# Side-chain swaps in an antibody against a DUF1330 protein

A lysine juts from a helix of the target, a bacterial DUF1330 domain-containing protein, toward a cluster of aspartates on the starting antibody Fv. All structures and binding outcomes here are computed rather than measured.

Target: MTAYAILQADITDLDRYESYKPLAAASVAEYGGSYLLRGGDVVSLEGSPPRSRTVILEFESMDAAKRWYESASYSEARPIRQSASEGSLYLVEA

Starting antibody: VH: QVQLVQSGAEVKKPGASVKVSCKASGYTFTDYVAHWVRQAPGQGLEWMGRILYKNGNTKYAPRLQDRVTMTRDTSTSTVYMELSSLRSEDTAVYYCARATIYAPDSFEYWGQGTTVTVSS VL: DVVMTQSPLSLPVTLGQPASISCKSSQSLQDSDGDIYLNWFQQRPGQSPRRLIYEGSKRDSGVPDRFSGSGSGTDFTLKISRVEAEDVGVYYCMQNKVEPLTFGQGTRLEIK

Predicted complex (target, then binder):
């Protein structure tokens, strides 16, 4: 079943976050993922304001998405993102 | 100086398949993404999909995913695109294009193109 | 799919005069961090496409400085400050923010 990785974040250090993005892109490509939504405009409709940046990745399966997240290549990128932003990253099965 | 050299022109009948090759000359890099883009006569460019050379992982344009297969041969530094169940609308020039994995959709290098003609 | 719309589709220009090509996208190509996922390619008659501009405004290696890219959001422009004979060809914009990657229809530049 198709799986989605959903990142919702506020960037706190733009220069560090920019160094994360190429490493993240390489890891996504390595594991067969593709970007469906990448930092588009966010419109708040209800509740507390959402975080300002949303990324949605598509993977062929939940297993593929988990392997991506746990991969050596994403593990190199992950701490950079975590130090440069605040938010959540979670997986959803279609 | 990276050069991408594609296989020669093909003439096919409807219902057949075609397999186009793209070989890098100059430097051999294992960390790249190969893209395939086609251009029908008098038309614009259409992205067909991509293959990560290192491990063979693919993504295809949804319009073509039932008919396209991309592969690579690490022993010859070559990537391939195969399109099956050919129709006259598949008549086009087929290009390979290449990007580093760190900018995997940047299309920095292009092959010379391969003309595929589908006619009855 | 992100739809990319170019105008004009045909652009006759007198040698030495400026040219301007518009590209509009159905979705913003600007990331929330300011990055721009818009590229311009040139295809001379009988040749493969060649990248001219990436990230909206950055010239690729070997591209003359008479070519410039600008724009943000959904509206982008390629300008040629003084058209030369070798500039004849078709120009395409392309978005690389999301897959499938999509191109504009092309703008055919000709010397009149």
């Amino acid at each position: 079943m198709t799986a989605y990785a959903i990142l919702q974040a506020d960037i706190t250090d733009l220069d560090r976050y920019e160094s994360y993005k190429p490493l993240a892109a390489a890891s996504v490509a390595e594991y067969g993922g593709s970007y469906l939504l990448r930092g588009g405009d966010v419109v708040s409709l209800e509740g507390s304001p959402p975080r300002s940046r949303t990324v949605i990745l598509e993977f062929e399966s939940m297993d593929a998405a988990k392997r991506w997240y746990e991969s050596a290549s994403y593990s190199e990128a992950r701490p950079i993102r975590q130090s440069a932003s605040e938010g959540s990253l979670y997986l959803v099965e279609a | 100086q990276v050069q991408l050299v594609q296989s020669g022109a093909e003439v096919k009948k409807p219902g057949a398949s075609v397999k186009v090759s793209c070989k890098a000359s100059g430097y051999t890099f294992t960390d790249y993404v190969a893209h395939w883009v086609r251009q029908a006569p008098g038309q614009g460019l259409e992205w067909m999909g991509r293959i990560l050379y290192k491990n063979g992982n693919t993504k295809y344009a949804p319009r073509l995913q039932d008919r396209v297969t991309m592969t690579r041969d690490t022993s010859t530094s070559t990537v391939y695109m195969e399109l099956s169940s050919l129709r006259s609308e598949d008549t086009a020039v087929y290009y390979c294009a290449r990007a580093t994995i760190y900018a995997p959709d940047s299309f920095e290098y292009w092959g010379q193109g391969t003309t595929v003609t589908v006619s009855s | 799919d992100v739809v990319m719309t170019q105008s004009p589709l045909s652009l006759p220009v007198t040698l030495g005069q400026p040219a301007s090509i518009s590209c509009k996208s159905s979705q913003s190509l600007q990331d929330s961090d300011g990055d721009i996922y818009l590229n311009w390619f040139q295809q001379r008659p009988g040749q493969s496409p060649r990248r001219l501009i990436y990230e909206g405004s950055k010239r690729d290696s070997g591209v003359p400085d008479r070519f410039s890219g600008s724009g943000s959001g959904t509206d982008f422009t390629l300008k040629i400050s003084r058209v030369e004979a070798e500039d004849v060809g078709v120009y395409y914009c392309m978005q690389n923010k999301v897959e499938p990657l999509t191109f504009g229809q092309g703008t055919r530049l000709e010397i009149k």

HC and LC mark the antibody's heavy and light chains, each numbered sequentially; residues without a chain label belong to the target. Each trial modifies the current lead, initially the starting antibody.

## HC asparagine 57 to valine

HC Asn57, in CDR-H2, hydrogen-bonds to the backbone of Glu30. Is a valine variant worth pursuing?

Yes, it is predicted to bind far better and becomes the current lead. Valine only grazes Ala29 through Gly32, while HC Lys59 gains a hydrogen bond to Ser34. Valine may be easier to bury, but these contacts hardly explain so large a gain.

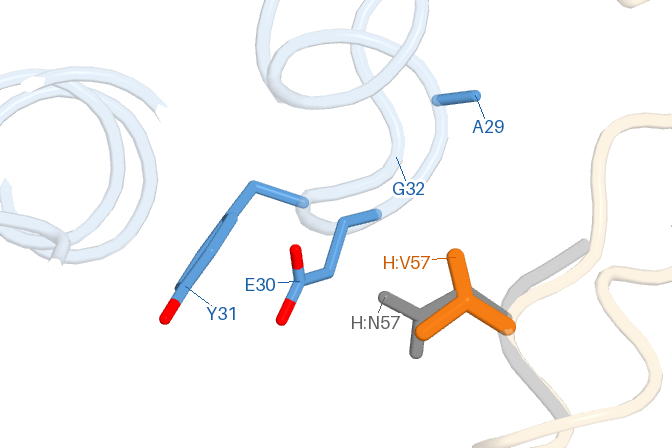
HC asparagine 57 to valine beside Ala29 through Gly32, with the old side chain gray, the new orange and target residues blue. Dashes in these pictures mark polar contacts in a single prediction; the text follows the consensus of the predictions, so the two can differ.

## HC tyrosine 102 to phenylalanine, LC tyrosine 37 to alanine

HC Tyr102 in CDR-H3 rests on Pro22, Leu23 and Ala26. LC Tyr37 in CDR-L1 hydrogen-bonds to Lys21 and lies against Arg38. Is this variant a poorer binder than the current lead?

Yes, far poorer by prediction. No reliable bound structure emerges, so contacts cannot explain the loss.

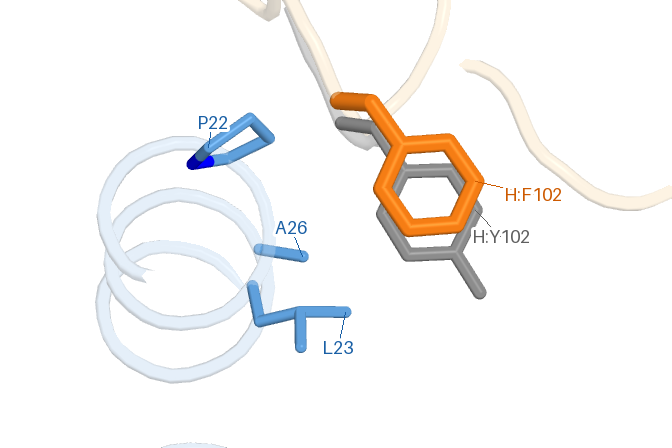
HC tyrosine 102 to phenylalanine, with Pro22, Leu23 and Ala26.

## HC asparagine 55 to glutamate, LC aspartate 35 to leucine

HC Asn55 hydrogen-bonds to Glu30's backbone, and LC Asp35 forms a salt bridge with Lys21, near Glu18. What do these swaps do to binding?

They greatly weaken predicted binding. The glutamate brings a like charge against Glu30, and the leucine merely brushes Lys21. Repulsion, the lost bridge or both may be responsible.

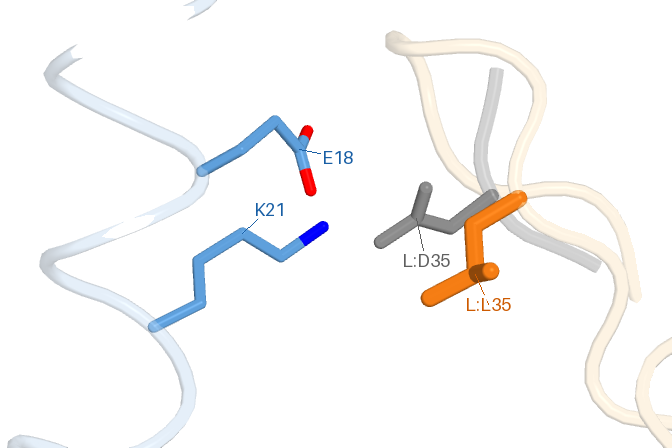
LC aspartate 35 to leucine, with Glu18 and Lys21.

## LC tyrosine 37 to serine

LC Tyr37 touches both Lys21 and Arg38. How is binding affected by serine here?

Very negatively, the prediction says. Serine makes no lasting target contact, suggesting that a hydroxyl is of little use without the ring's reach and packing surface.

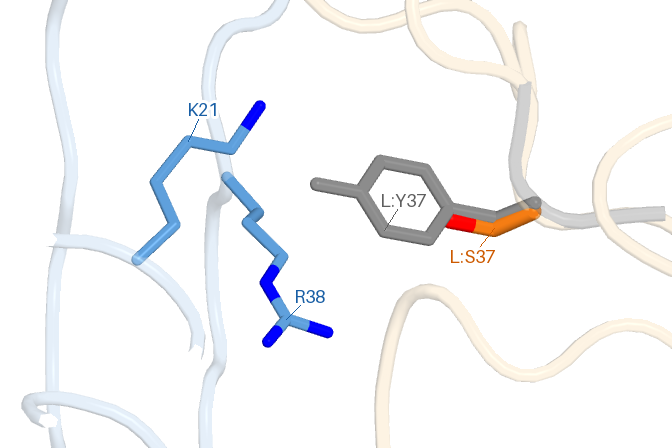
LC tyrosine 37 to serine, with Lys21 and Arg38.

## LC aspartate 31 to asparagine, LC aspartate 33 to glycine

Both CDR-L1 aspartates form salt bridges with Lys21 and Arg53. Is this variant worth pursuing?

No, it is expected to bind far worse. Its placement on the target is uncertain, though removing two negative charges facing basic residues is a plausible cause.

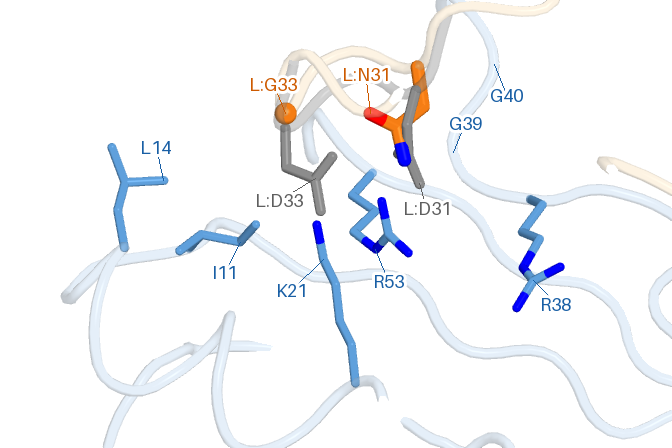
LC aspartate 31 to asparagine and LC aspartate 33 to glycine, with Lys21 and Arg53.

## HC asparagine 55 to threonine, LC aspartate 33 to leucine

HC Asn55 bonds to Glu30's backbone, while LC Asp33 pairs with Lys21 and Arg53 but lies near acidic Glu18. Is this variant a poorer binder?

No, it is modelled as equivalent, and the current lead stays. Threonine skims Glu30, and leucine nestles against Ile11, Leu14, Tyr17 and Lys21. Nonpolar packing may offset the lost polar bonds.

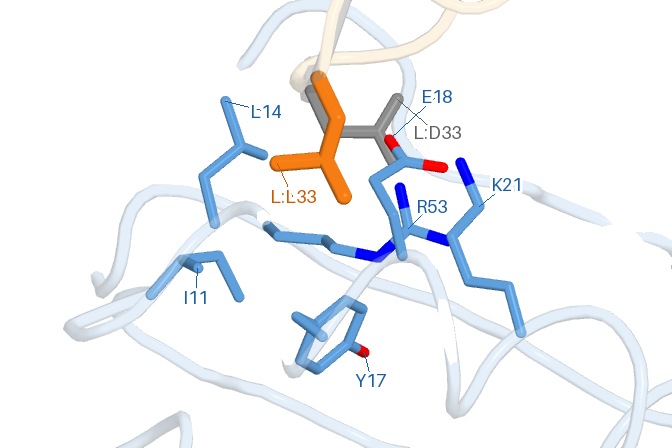
LC aspartate 33 to leucine, with Ile11, Leu14, Tyr17 and Lys21.

## LC glutamine 30 to phenylalanine, LC glutamate 99 to aspartate

LC Gln30 grazes Gly39, and LC Glu99 in CDR-L3 hydrogen-bonds to Ser34. What does this pair do to binding?

It weakens computed binding. The ring only brushes Arg38 and Gly39, while aspartate keeps the Ser34 bond and adds a backbone bond with Tyr35. The contacts leave the decline unexplained.

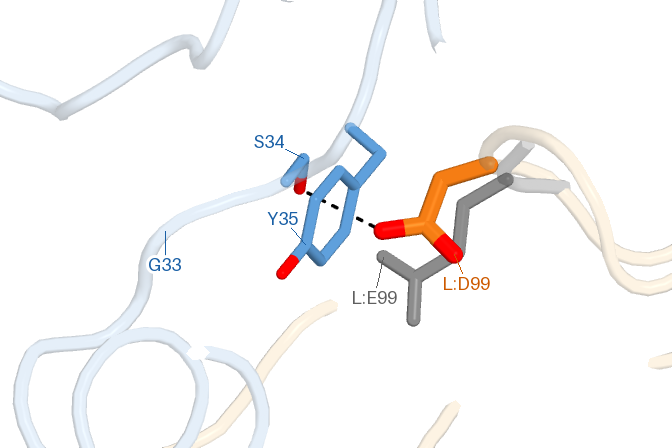
LC glutamate 99 to aspartate, with Gly33, Ser34 and Tyr35.

## LC leucine 29 to valine, LC aspartate 33 to threonine

LC Leu29 has no persistent target contact; LC Asp33 sits among Glu18, Lys21 and Arg53. How is binding affected?

Positively, by prediction, making this the current lead. Valine stays off the target, while threonine hydrogen-bonds to Glu18 and Lys21 and meets Leu14, Tyr17 and Arg53. Trading repulsion for a hydrogen bond probably helps, though neither swap is tested alone.

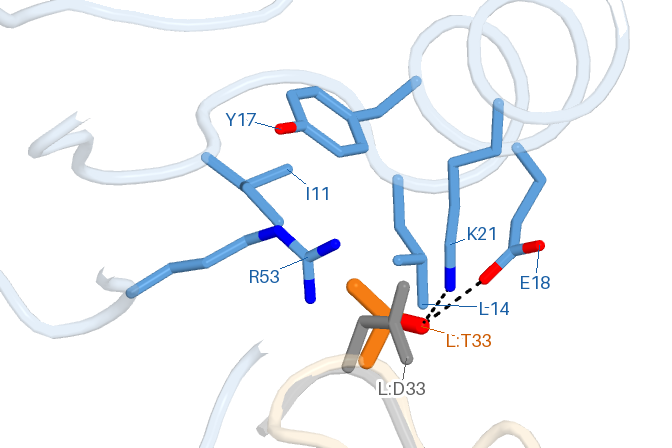
LC aspartate 33 to threonine, with Leu14, Glu18 and Lys21.

## HC valine 57 to asparagine, HC proline 104 to valine

HC Val57 skims Ala29 through Gly32, and HC Pro104 rests on Ala25 and Ala29. Is this variant worth pursuing?

No, it is predicted to bind worse. Asparagine regains its Glu30 bond, but HC Val104 scarcely reaches the helix. Asparagine's earlier showing here suggests it contributes, and looser packing may too.

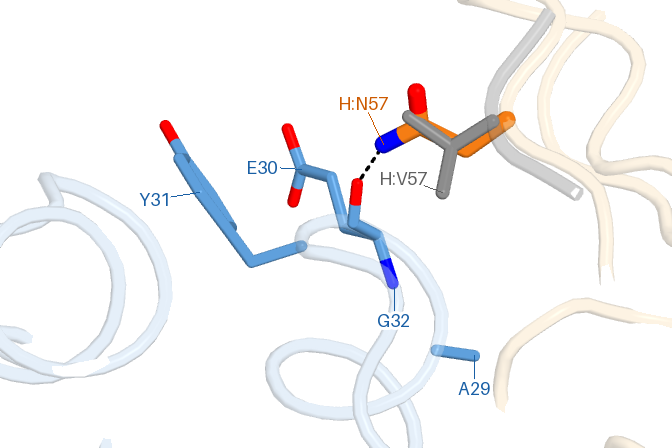
HC valine 57 to asparagine, with Ala29 through Gly32.

## HC threonine 100 to aspartate, LC lysine 97 to tryptophan

HC Thr100 makes no regular target contact, while LC Lys97 lies along Arg38 and hydrogen-bonds to it. Is this variant a poorer binder?

No, it is a better one as modelled, and becomes the current lead. Aspartate stays off the target. Tryptophan covers Arg38 and Gly40, and its backbone and that of LC Asn96 bond to Arg38. Broader packing may help, but the credit cannot be divided.

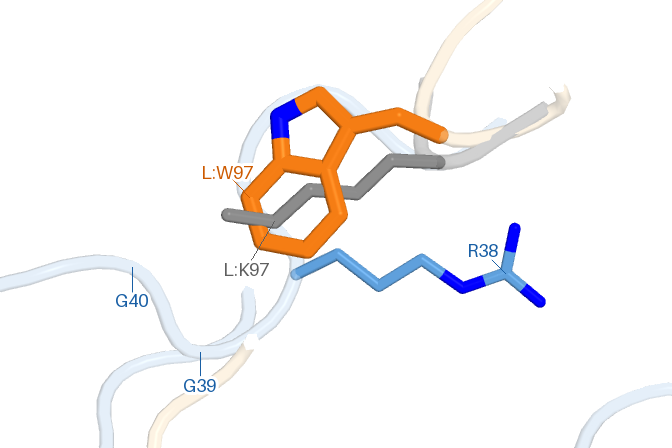
LC lysine 97 to tryptophan, with Arg38, Gly39 and Gly40.

## HC arginine 50 to glutamate

HC Arg50 in CDR-H2 hydrogen-bonds to Gly33's backbone. What does reversing its charge do?

It weakens predicted binding. Glutamate loses touch with the target, probably because it is shorter and cannot donate that bond. The salt bridge from HC Asp105 to Arg38 also disappears.

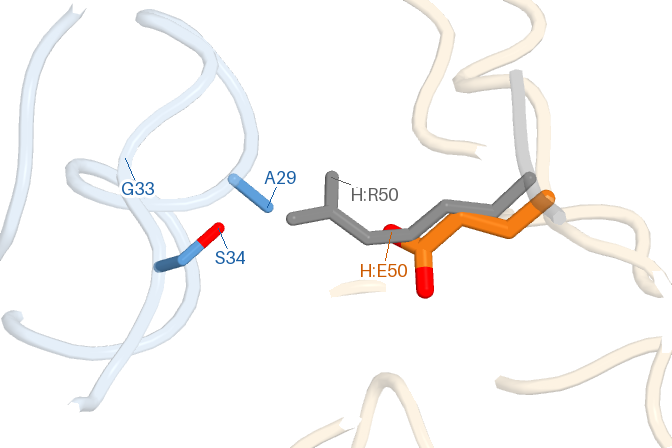
HC arginine 50 to glutamate, with Ala29, Gly33 and Ser34.

## HC lysine 59 to asparagine, HC isoleucine 101 to methionine

HC Lys59 hydrogen-bonds to Ser34, and HC Ile101 leans on Ala26. How is binding affected?

Negatively, as computed. Methionine still meets Ala26, but asparagine hardly reaches Ser34, which also loses its bond to LC Glu99. A looser hold on that strand may be the cause.

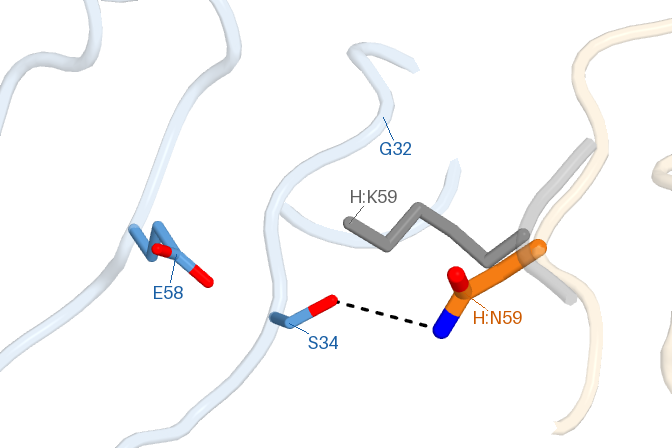
HC lysine 59 to asparagine, with Gly32, Ser34 and Glu58.

## LC threonine 33 to aspartate, LC tryptophan 97 to lysine

LC Thr33 touches Leu14 and bonds to Glu18 and Lys21; LC Trp97 covers Arg38 and Gly40. Is this variant worth pursuing?

No, it is expected to bind worse. Aspartate bridges to Lys21 and Arg53 but again neighbors Glu18, and lysine holds Arg38 without covering Gly40. Repulsion or reduced packing may outweigh the added salt bridges.

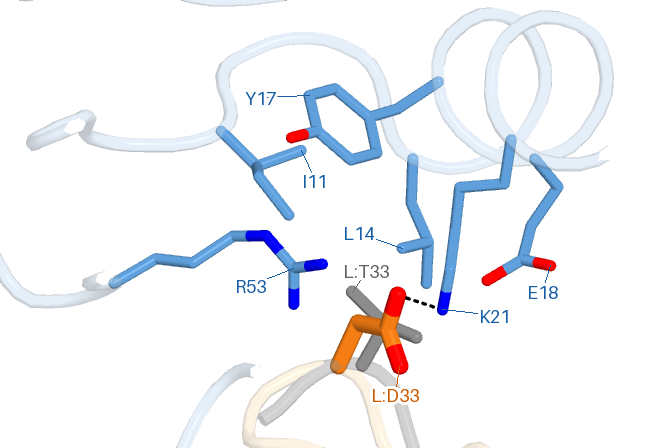
LC threonine 33 to aspartate, with Glu18, Lys21 and Arg53.

## LC asparagine 96 to tryptophan

LC Asn96 bonds to Arg38 through its own backbone. Is the tryptophan variant a poorer binder?

No, it is predicted to be equivalent, and the current lead stays. The backbone bond survives, which probably explains the tolerance despite some shifted HC contacts.

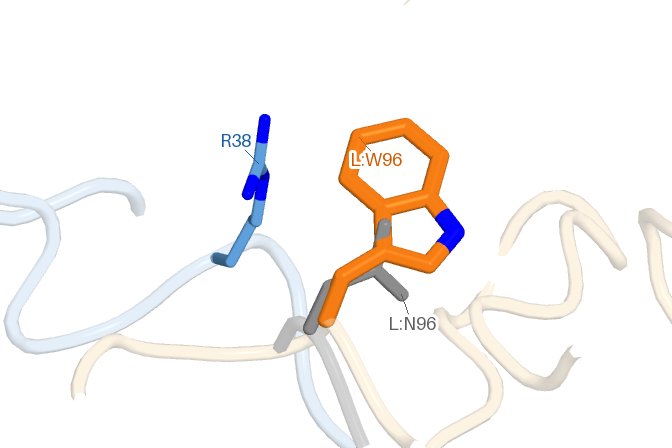
LC asparagine 96 to tryptophan, with Arg38.

## LC serine 32 to alanine

LC Ser32 shares a backbone bond with Gly39 and hydrogen-bonds to Arg53. What does alanine do here?

Nothing notable; modelled binding holds steady, and the swap is not kept. Only the Gly39 bond remains, so the hydroxyl seems dispensable.

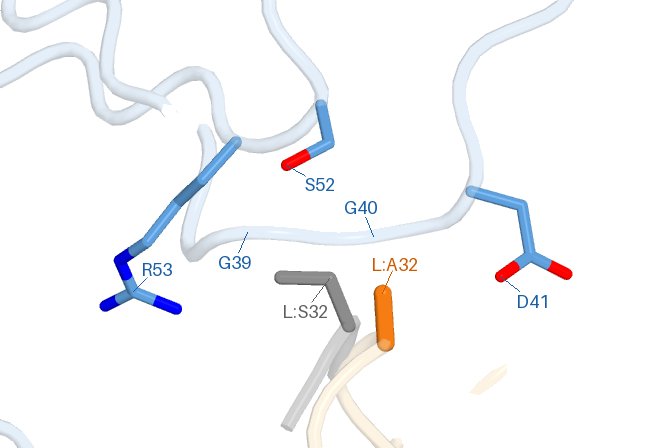
LC serine 32 to alanine, with Gly39 and Arg53.

## HC aspartate 105 to serine, LC threonine 33 to phenylalanine

HC Asp105 in CDR-H3 pairs with Arg38, and LC Thr33 bonds to Glu18 and Lys21. How is binding affected?

Predicted binding falls sharply. Serine makes no stable contact, and phenylalanine presses against Ile11, Leu14, Tyr17, Glu18 and Arg53 without hydrogen bonds. The ring may be too bulky, though the lost salt bridge could also matter.

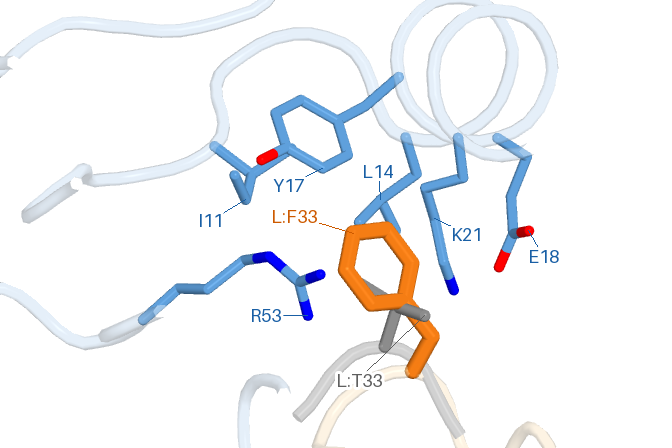
LC threonine 33 to phenylalanine, with Ile11, Leu14, Tyr17 and Glu18.

## HC aspartate 105 to tyrosine, LC tryptophan 97 to lysine

HC Asp105 and LC Trp97 both engage Arg38. Is this variant a poorer binder than the current lead?

No, it is computed to be equivalent, and is not carried forward. Tyrosine brushes Gly33 and Tyr35, lysine holds Arg38, and HC Lys59 regains a salt bridge with Glu58. Either the replaced residues matter little or the new contacts compensate.

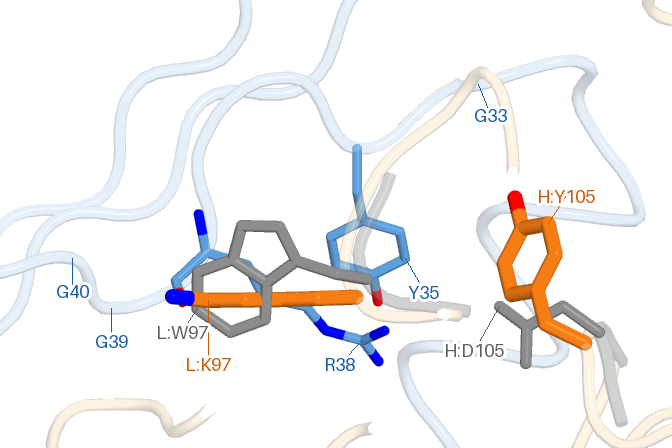
LC tryptophan 97 to lysine and HC aspartate 105 to tyrosine, with Gly33, Tyr35 and Arg38.

## What this target wants from a binder

The best design overall carries HC Val57, HC Asp100, LC Val29, LC Thr33 and LC Trp97. Its interface is confidently modelled, and it is predicted to bind far better than the start.

Final antibody: VH: QVQLVQSGAEVKKPGASVKVSCKASGYTFTDYVAHWVRQAPGQGLEWMGRILYKNGVTKYAPRLQDRVTMTRDTSTSTVYMELSSLRSEDTAVYYCARADIYAPDSFEYWGQGTTVTVSS VL: DVVMTQSPLSLPVTLGQPASISCKSSQSVQDSTGDIYLNWFQQRPGQSPRRLIYEGSKRDSGVPDRFSGSGSGTDFTLKISRVEAEDVGVYYCMQNWVEPLTFGQGTRLEIK

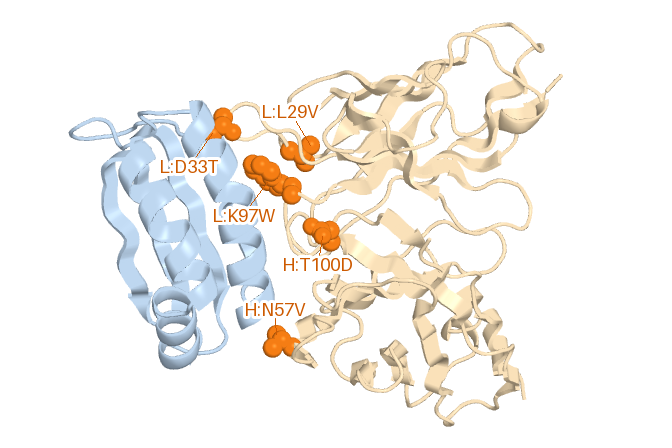
The final complex, target pale blue and antibody pale orange, with side chains that differ from the start as orange spheres.

Around Lys21, the predictions favor aspartates at LC 31 and 35 and a small, neutral hydrogen-bonding residue at LC 33. Against Arg38 they favor tyrosine at LC 37, with tryptophan or possibly lysine at LC 97. Along the helix, they favor valine at HC 57 and keeping the packing of HC Ile101, HC Tyr102 and HC Pro104. Near Gly33 and Ser34, they prefer long, basic hydrogen-bond donors at HC 50 and 59. LC 32 and 96, which bond through their backbones, appear more forgiving.

Single swaps argue against a small residue at LC 37, an acid at HC 50 and asparagine at HC 57. Paired swaps caution, less firmly, against acids at HC 55 or LC 33, a bulky ring at LC 33, and stripping the negative charge from around Lys21.